Mutating a minibinder against a Clostridioides difficile aminotransferase-fold enzyme

A phenylalanine on a helix, with an arginine on a strand nearby, marked the site on this target, an aminotransferase class I/II-fold pyridoxal phosphate-dependent enzyme from Clostridioides difficile. All structures and binding effects here were computed, not measured.

Target sequence: MSQVQVIEFLKKYNLNEHIEKIRAEYKKRCLLMLDAMKKHFPEEAKYTEPDGGMFIWVELPESINVDDLLDKAIDAGVAYVSGESFFANNGPKNTMRLNYTTMSEEQIVKGVEILAEVIKKELNYACE

Starting binder, 76 residues: QSFFEDFYSEETQKKVVKQVKKVIKKIIRRFKRNGPEDSEEREQAIQLIRFLMANVADFPEAMEEAEELMEEFLNQ

Backbone model:
């Protein structure tokens, strides 16, 4: 085996190990975000557990348009892209997609808490 | 095949680019309104833009547009 072949093998082997470490870290952050959602989200807010992906989908009651909610969310310290944007046609306006892989553990917990309060306020405001 | 690869038409990619630019411009506008000389407001705006970029990391064109807007923001 030439020195070049040995180097390419070691690079490939190190890449696979690095990928597995990243996957373990992402799973930890995913579980942390899901746990925070379970603690703080109102029952009306549904969310899906990802199977190895980077994203969690959130579905709010159909009465909530997340585009209308965005300014309030930004003012409170969180931002998102409307789930509708990911559909070729008219997608559901009551959804959003969240990424947990770029946040520190503290940011995940704070972000979920802020988003939960924005959602609760919107639900309670509709009742008031 | 992933669920998202099945839905990523050219039209969907255009929608994501448009939405990302809209959200980033809203973040920057709020920063400018609330006190652009405040380092905490600037840092919050940077952090929000980074979170948004991560949210669209699977859309290269949206990432490119977001990076351009972030660079313009950082250079002001």
């Amino acid at each position: 085996m030439s020195q070049v072949q040995v180097i390419e093998f070691l690079k490939k082997y190190n890449l696979n190990e690095h990928i597995e470490k990243i996957r373990a870290e992402y799973k930890k952050r995913c579980l942390l975000m899901l746990d925070a959602m379970k603690k703080h989200f109102p029952e009306e807010a549904k969310y899906t557990e990802p199977d190895g992906g980077m994203f969690i989908w959130v579905e709010l009651p159909e009465s909530i348009n997340v585009d209308d909610l965005l300014d309030k969310a930004i003012d409170a310290g969180v931002a998102y892209v409307s789930g509708e944007s990911f559909f070729a046609n008219n997608g559901p306006k009551n959804t959003m997609r969240l990424n947990y892989t770029t946040m520190s553990e503290e940011q995940i917990v704070k972000g979920v808490e802020i988003l939960a309060e924005v959602i609760k306020k919107e639900l309670n405001y509709a009742c008031e | 095949q992933s669920f998202f690869e099945d839905f990523y038409s050219e039209e969907t990619q255009k929608k994501v680019v448009k939405q990302v630019k809209k959200v980033i411009k809203k973040i920057i506008r709020r920063f400018k309104r609330n006190g652009p000389e405040d380092s905490e407001e600037r840092e919050q705006a940077i952090q929000l833009i980074r979170f948004l970029m991560a949210n669209v990391a699977d859309f290269p064109e949206a990432m490119e547009e977001a990076e351009e807007l972030m660079e313009e923001f950082l250079n002001q």

The binder met the target with two helices and adjoining loops. Each trial mutated the best binder so far, called the incumbent.

Trial 1 combined E11Q, K26N and D58S. Binder Glu11 had grazed target Ala88, while binder Lys26 and Asp58 had formed salt bridges with target Asp71 and Arg97, respectively. The set was predicted to weaken binding. Gln11 and Asn26 made hydrogen bonds to the target, but Ser58 had no lasting partner. Losing both salt bridges probably outweighed the gains.

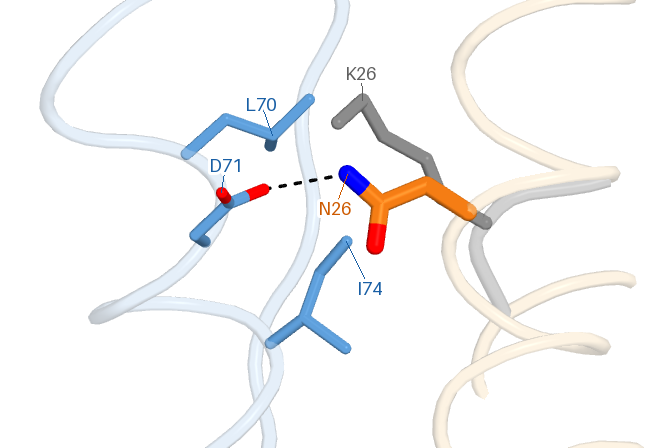
K26N beside target Leu70, Asp71 and Ile74, with the old side chain gray, the new one orange and target residues blue. In every panel, a dashed line is a polar contact in that particular model; the text follows the consensus of the predictions, so the two can differ.

Trial 2 introduced L48R, F51M and D58N, where the binder had touched target Val78, Met103 and Gln107 and paired with Arg97. Predicted binding weakened greatly. Binder Arg48 hydrogen-bonded to the backbone of target Gly77 and Met51 lay against target Asn99 and Met103, but Asn58 disengaged. The lost charge pair may have contributed, though no mutation was isolated.

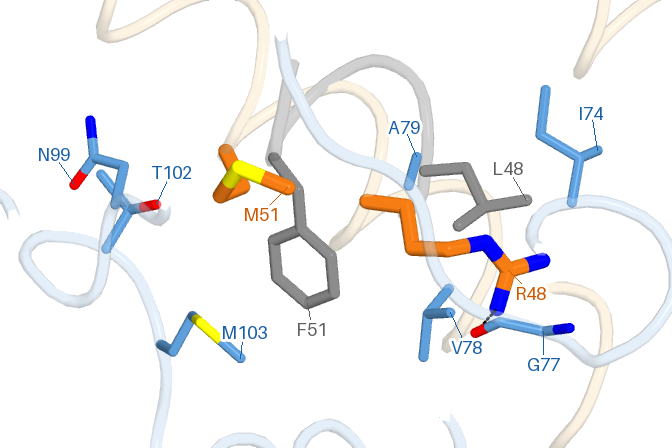
F51M and L48R near target Gly77, Val78, Asn99 and Met103.

Trial 3 made F4P in the binder's N-terminal loop, where Phe4 had no stable target contact. This was predicted to strengthen binding, and the mutant became the incumbent. Pro4 settled against target Trp57, Phe86 and Phe87, and binder Phe3 reached target Thr48, Trp57 and Thr95. Proline restricts the backbone, which plausibly positioned the loop on this aromatic patch.

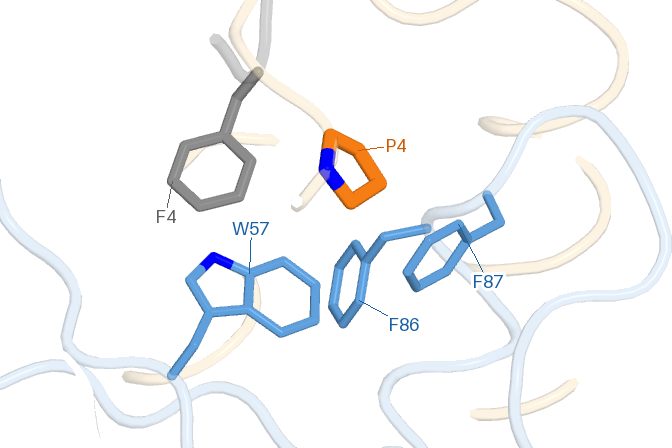
F4P with target Trp57, Phe86 and Phe87, the old binder overlaid on the new pose.

Trial 4 tested K15I, replacing a first-helix lysine that hydrogen-bonded to the backbone of target Phe87. Binding was predicted to weaken. Ile15 rested on target Ser85 and Phe86, but the binder shifted and its Tyr8 lost its contacts. An isoleucine side chain cannot donate a hydrogen bond, so the lysine may have helped set the pose.

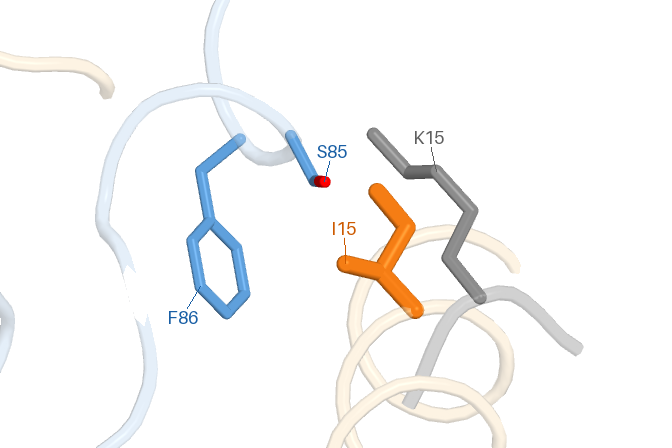
K15I with target Ser85 and Phe86, the old binder overlaid on the new pose.

In trial 5, V16W changed the next binder residue, which had sat against target Ser85 and Phe86. It was predicted to weaken binding substantially. Trp16 additionally reached target Val81 and Arg97, while binder Phe3, Lys26 and Arg30 each lost some packing. The bulky ring probably disturbed the fit elsewhere.

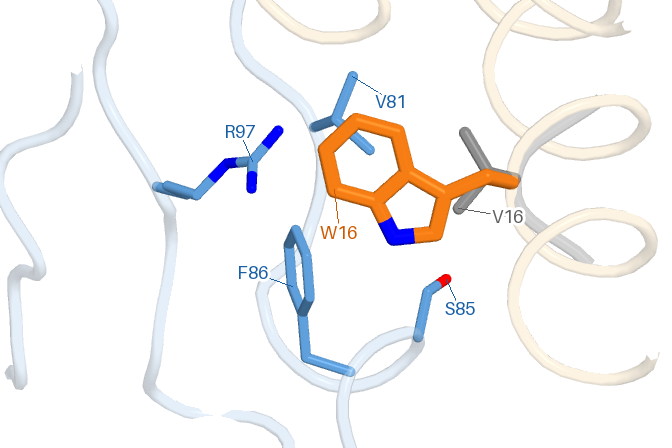
V16W among target Val81, Ser85, Phe86 and Arg97.

Trial 6 brought together P4S, R30A and F51Y. Binder Pro4 had covered the aromatic patch, Arg30 had paired with target Asp75, and Phe51 had touched target Met103 and Gln107. The combination weakened predicted binding. Tyr51 gained hydrogen bonds to the target backbone at Gln107 and Gly111, but Ser4 and Ala30 fell out of contact, which likely cost more.

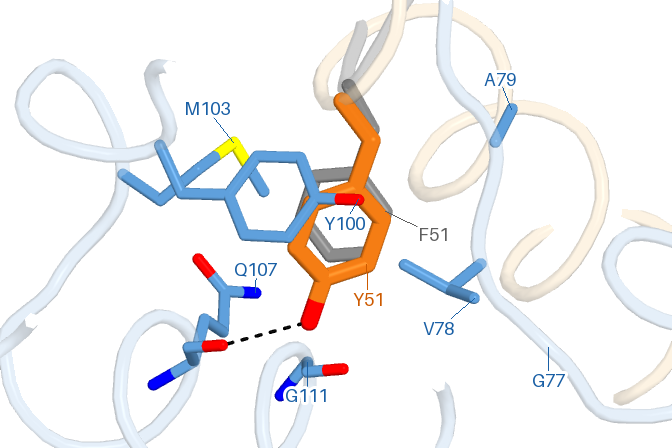
F51Y near target Val78, Tyr100, Met103, Gln107 and Gly111.

Trial 7 carried Q44T, F51S and D58I. Binder Gln44 had only brushed the target around Gly77, while Phe51 and Asp58 still had their original partners. Predicted binding was essentially unchanged, and the incumbent stayed. Thr44 and Ser51 made marginal contact and Ile58 nothing steady. New packing elsewhere, including binder Gln47 on target Gln107, may have compensated, but the contacts did not clearly explain this tolerance.

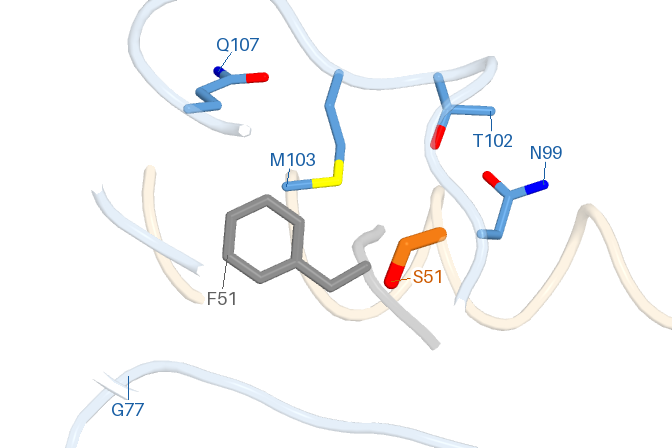
F51S near target Asn99, Thr102, Met103 and Gln107.

Trial 8 made K22R, Q44L and N55T. Binder Lys22 had no regular partner, Gln44 was peripheral, and Asn55 had hydrogen-bonded to target Arg97 and Asn99. Together they were predicted to strengthen binding, and all three joined F4P in the incumbent. Arg22 formed a salt bridge with target Asp67, Leu44 remained peripheral, and Thr55 kept the bond from its own backbone to target Arg97. The added charge pair was a plausible cause, but was never tested alone.

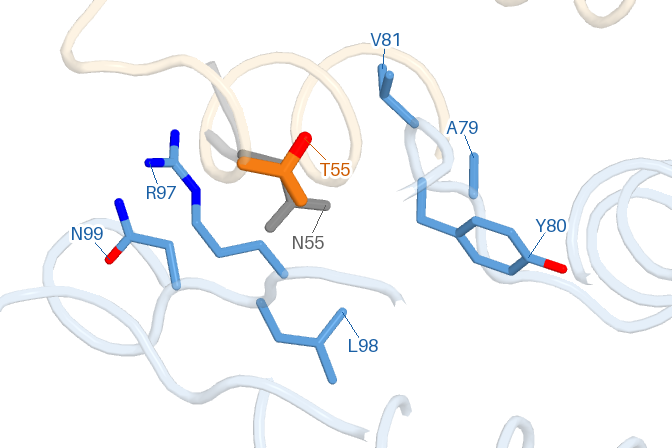
N55T near target Tyr80, Val81, Arg97 and Asn99.

Trial 9 applied R30F to the first-helix arginine paired with target Asp75. The mutation was predicted to weaken binding. Phe30 still touched that aspartate, but a neutral ring was presumably a poor substitute for a complementary charge.

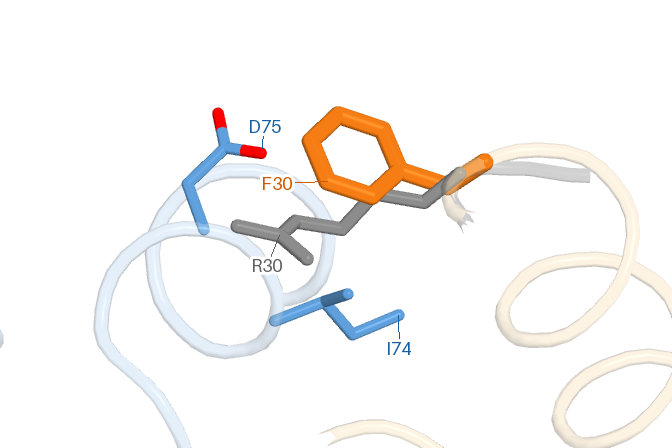
R30F beside target Ile74 and Asp75.

Trial 10 took D58I alone, at the binder loop residue that lay on target Phe55 and paired with Arg97. Modelled binding weakened sharply. Ile58 kept the packing but lost the salt bridge, suggesting that the charge mattered in this incumbent. The same mutation had been tolerated within trial 7, so its cost apparently depended on the surrounding sequence.

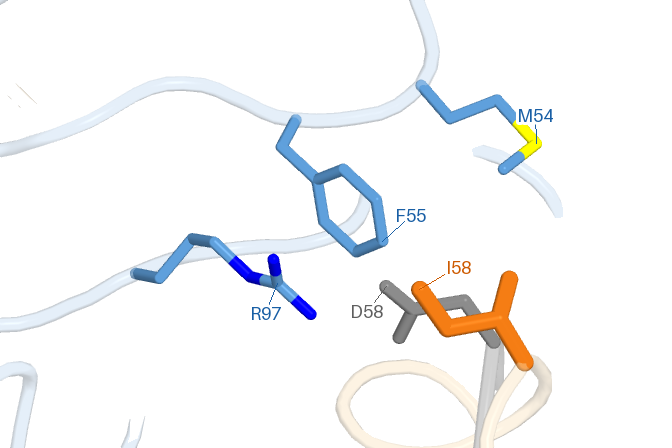
D58I near target Met54, Phe55 and Arg97.

In trial 11, L48Q replaced a second-helix leucine resting on target Ile74, Gly77 and Val78. Weaker binding was predicted. Gln48 hydrogen-bonded to the backbone of target Ile74 instead of packing against that residue, and the binder's N-terminal loop lost contacts. This largely nonpolar patch seemed to prefer leucine.

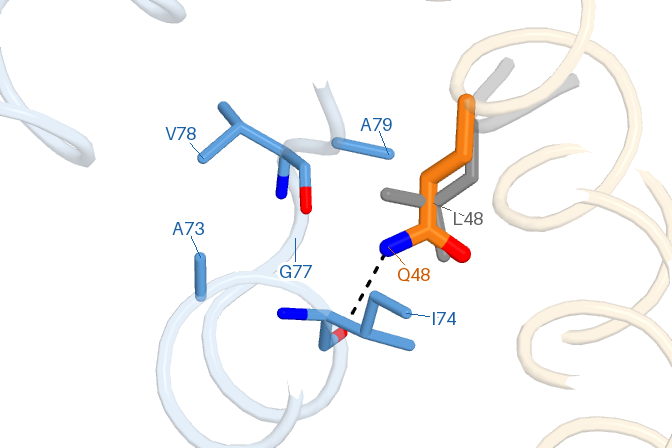
L48Q beside target Ile74, Gly77 and Val78.

Trial 12 tested Y8N, at a binder loop tyrosine that touched target Phe86 and hydrogen-bonded to Arg97. Predicted binding held about level, and the mutation was not kept. Asn8 made no persistent contact, but binder Phe7 moved onto target Phe86 and may have filled in.

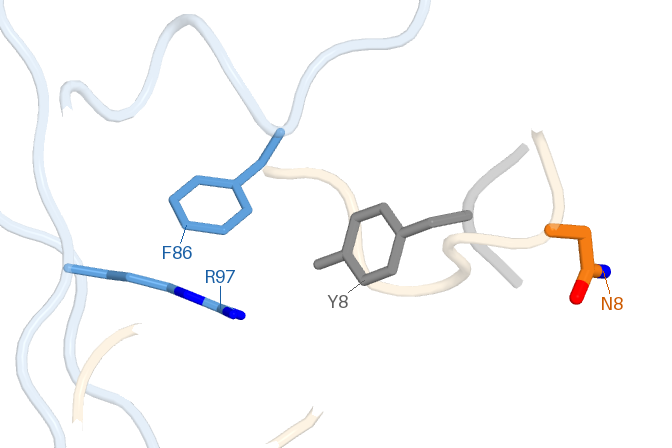
Y8N with target Phe86 and Arg97.

Trial 13 combined E11K, V16L and K26L. Binder Glu11 had no steady partner, Val16 had touched target Ser85 and Phe86, and Lys26 had spanned target Leu70, Asp71 and Ile74. The set was predicted to weaken binding. Lys11 hydrogen-bonded to target Asn89 and both leucines retained packing, but the salt bridge to target Asp71 vanished and binder Pro4 lost contacts. Either loss could have contributed.

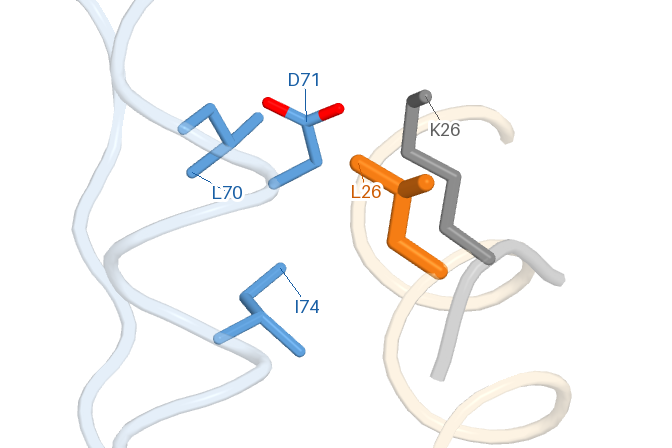
K26L beside target Leu70, Asp71 and Ile74.

Trial 14 made F59H, where the binder's loop phenylalanine had leaned on target Phe86. This was predicted to weaken binding severely. His59 made no lasting contact, the pose moved, and binder Tyr8 let go of the target. The smaller, more polar ring probably could not maintain a hydrophobic anchor.

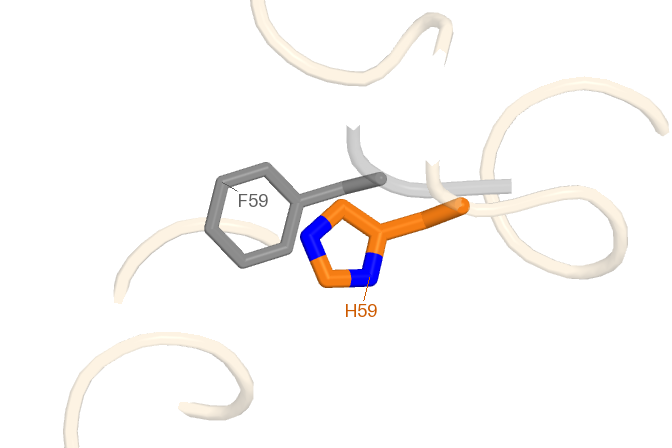
F59H with the old binder overlaid on the new pose and no target residue near enough to draw.

Trial 15 introduced R30E, L44R and L48E, at the binder's partner for target Asp75 and two leucines near target Gly77. Computed binding weakened. Arg44 and Glu48 found hydrogen bonds to the target backbone, but Glu30 put a negative charge beside target Asp75. Repulsion there and a carboxylate on the nonpolar patch were both possible causes.

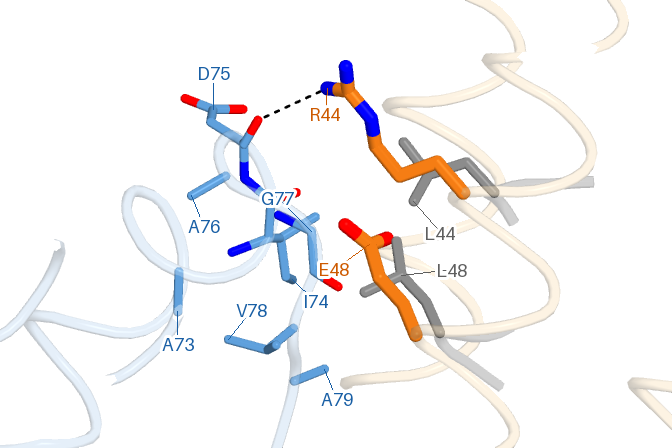
L48E and L44R near target Ile74, Asp75, Gly77 and Val78.

In trial 16, V56F replaced a second-helix valine in light contact with target Val81, Phe86 and Arg97. It was predicted to weaken binding. Phe56 pressed on target Val81, while binder Pro4 left target Trp57 and Phe86. Extra bulk may have unsettled the neighboring packing.

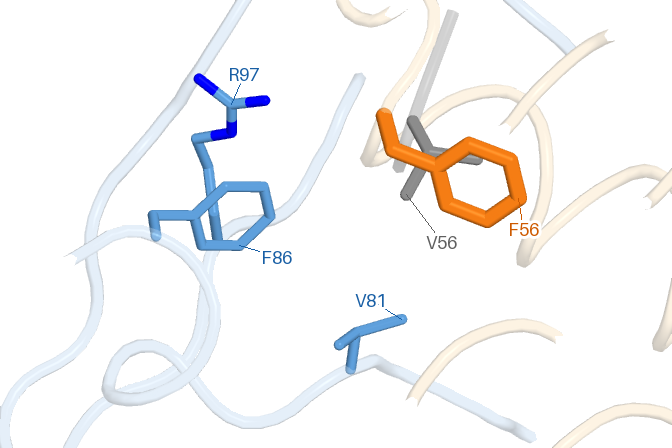
V56F among target Val81, Phe86 and Arg97.

Trial 17 tested Q1V at the binder's N-terminus, which had touched target Glu59. The prediction was for weaker binding. Val1 also reached target Lys46, Tyr47 and Thr48, while binder Tyr8 lost its contacts. Since Y8N had been tolerated, the cause remained unclear.

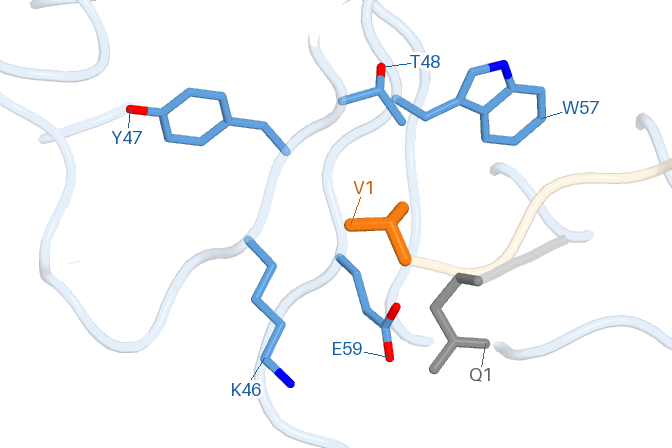
Q1V near target Lys46, Tyr47, Thr48 and Glu59.

The best design overall was the incumbent from trial 8, carrying F4P, K22R, Q44L and N55T. It had a confidently modelled interface and was predicted to bind more strongly than the starting binder.

Final sequence: QSFPEDFYSEETQKKVVKQVKRVIKKIIRRFKRNGPEDSEERELAIQLIRFLMATVADFPEAMEEAEELMEEFLNQ

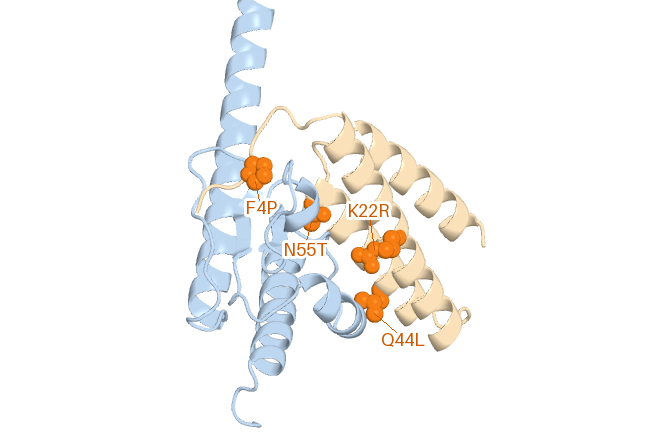
The final complex, with the target pale blue, the binder pale orange and the mutated side chains as orange spheres.

The predictions favored a binder that covered target Phe86 and the adjoining Trp57 and Phe87 with well-fitting nonpolar residues: proline at 4 beside Phe3, valine at 16 and phenylalanine at 59. They also favored leucine at 48 against target Ile74 and Val78, and lysine at 15 to bond with the target backbone. Positive side chains at binder positions 22, 26 and 30 matched target Asp67, Asp71 and Asp75, although only position 30 was tested alone. Aspartate at 58 was preferred opposite target Arg97, at least in the final sequence, whereas binder position 8 tolerated asparagine. The changes to avoid, on these predictions, were large aromatics at 16 or 56, polar replacements at 48 or 59, and giving up a salt bridge for packing alone.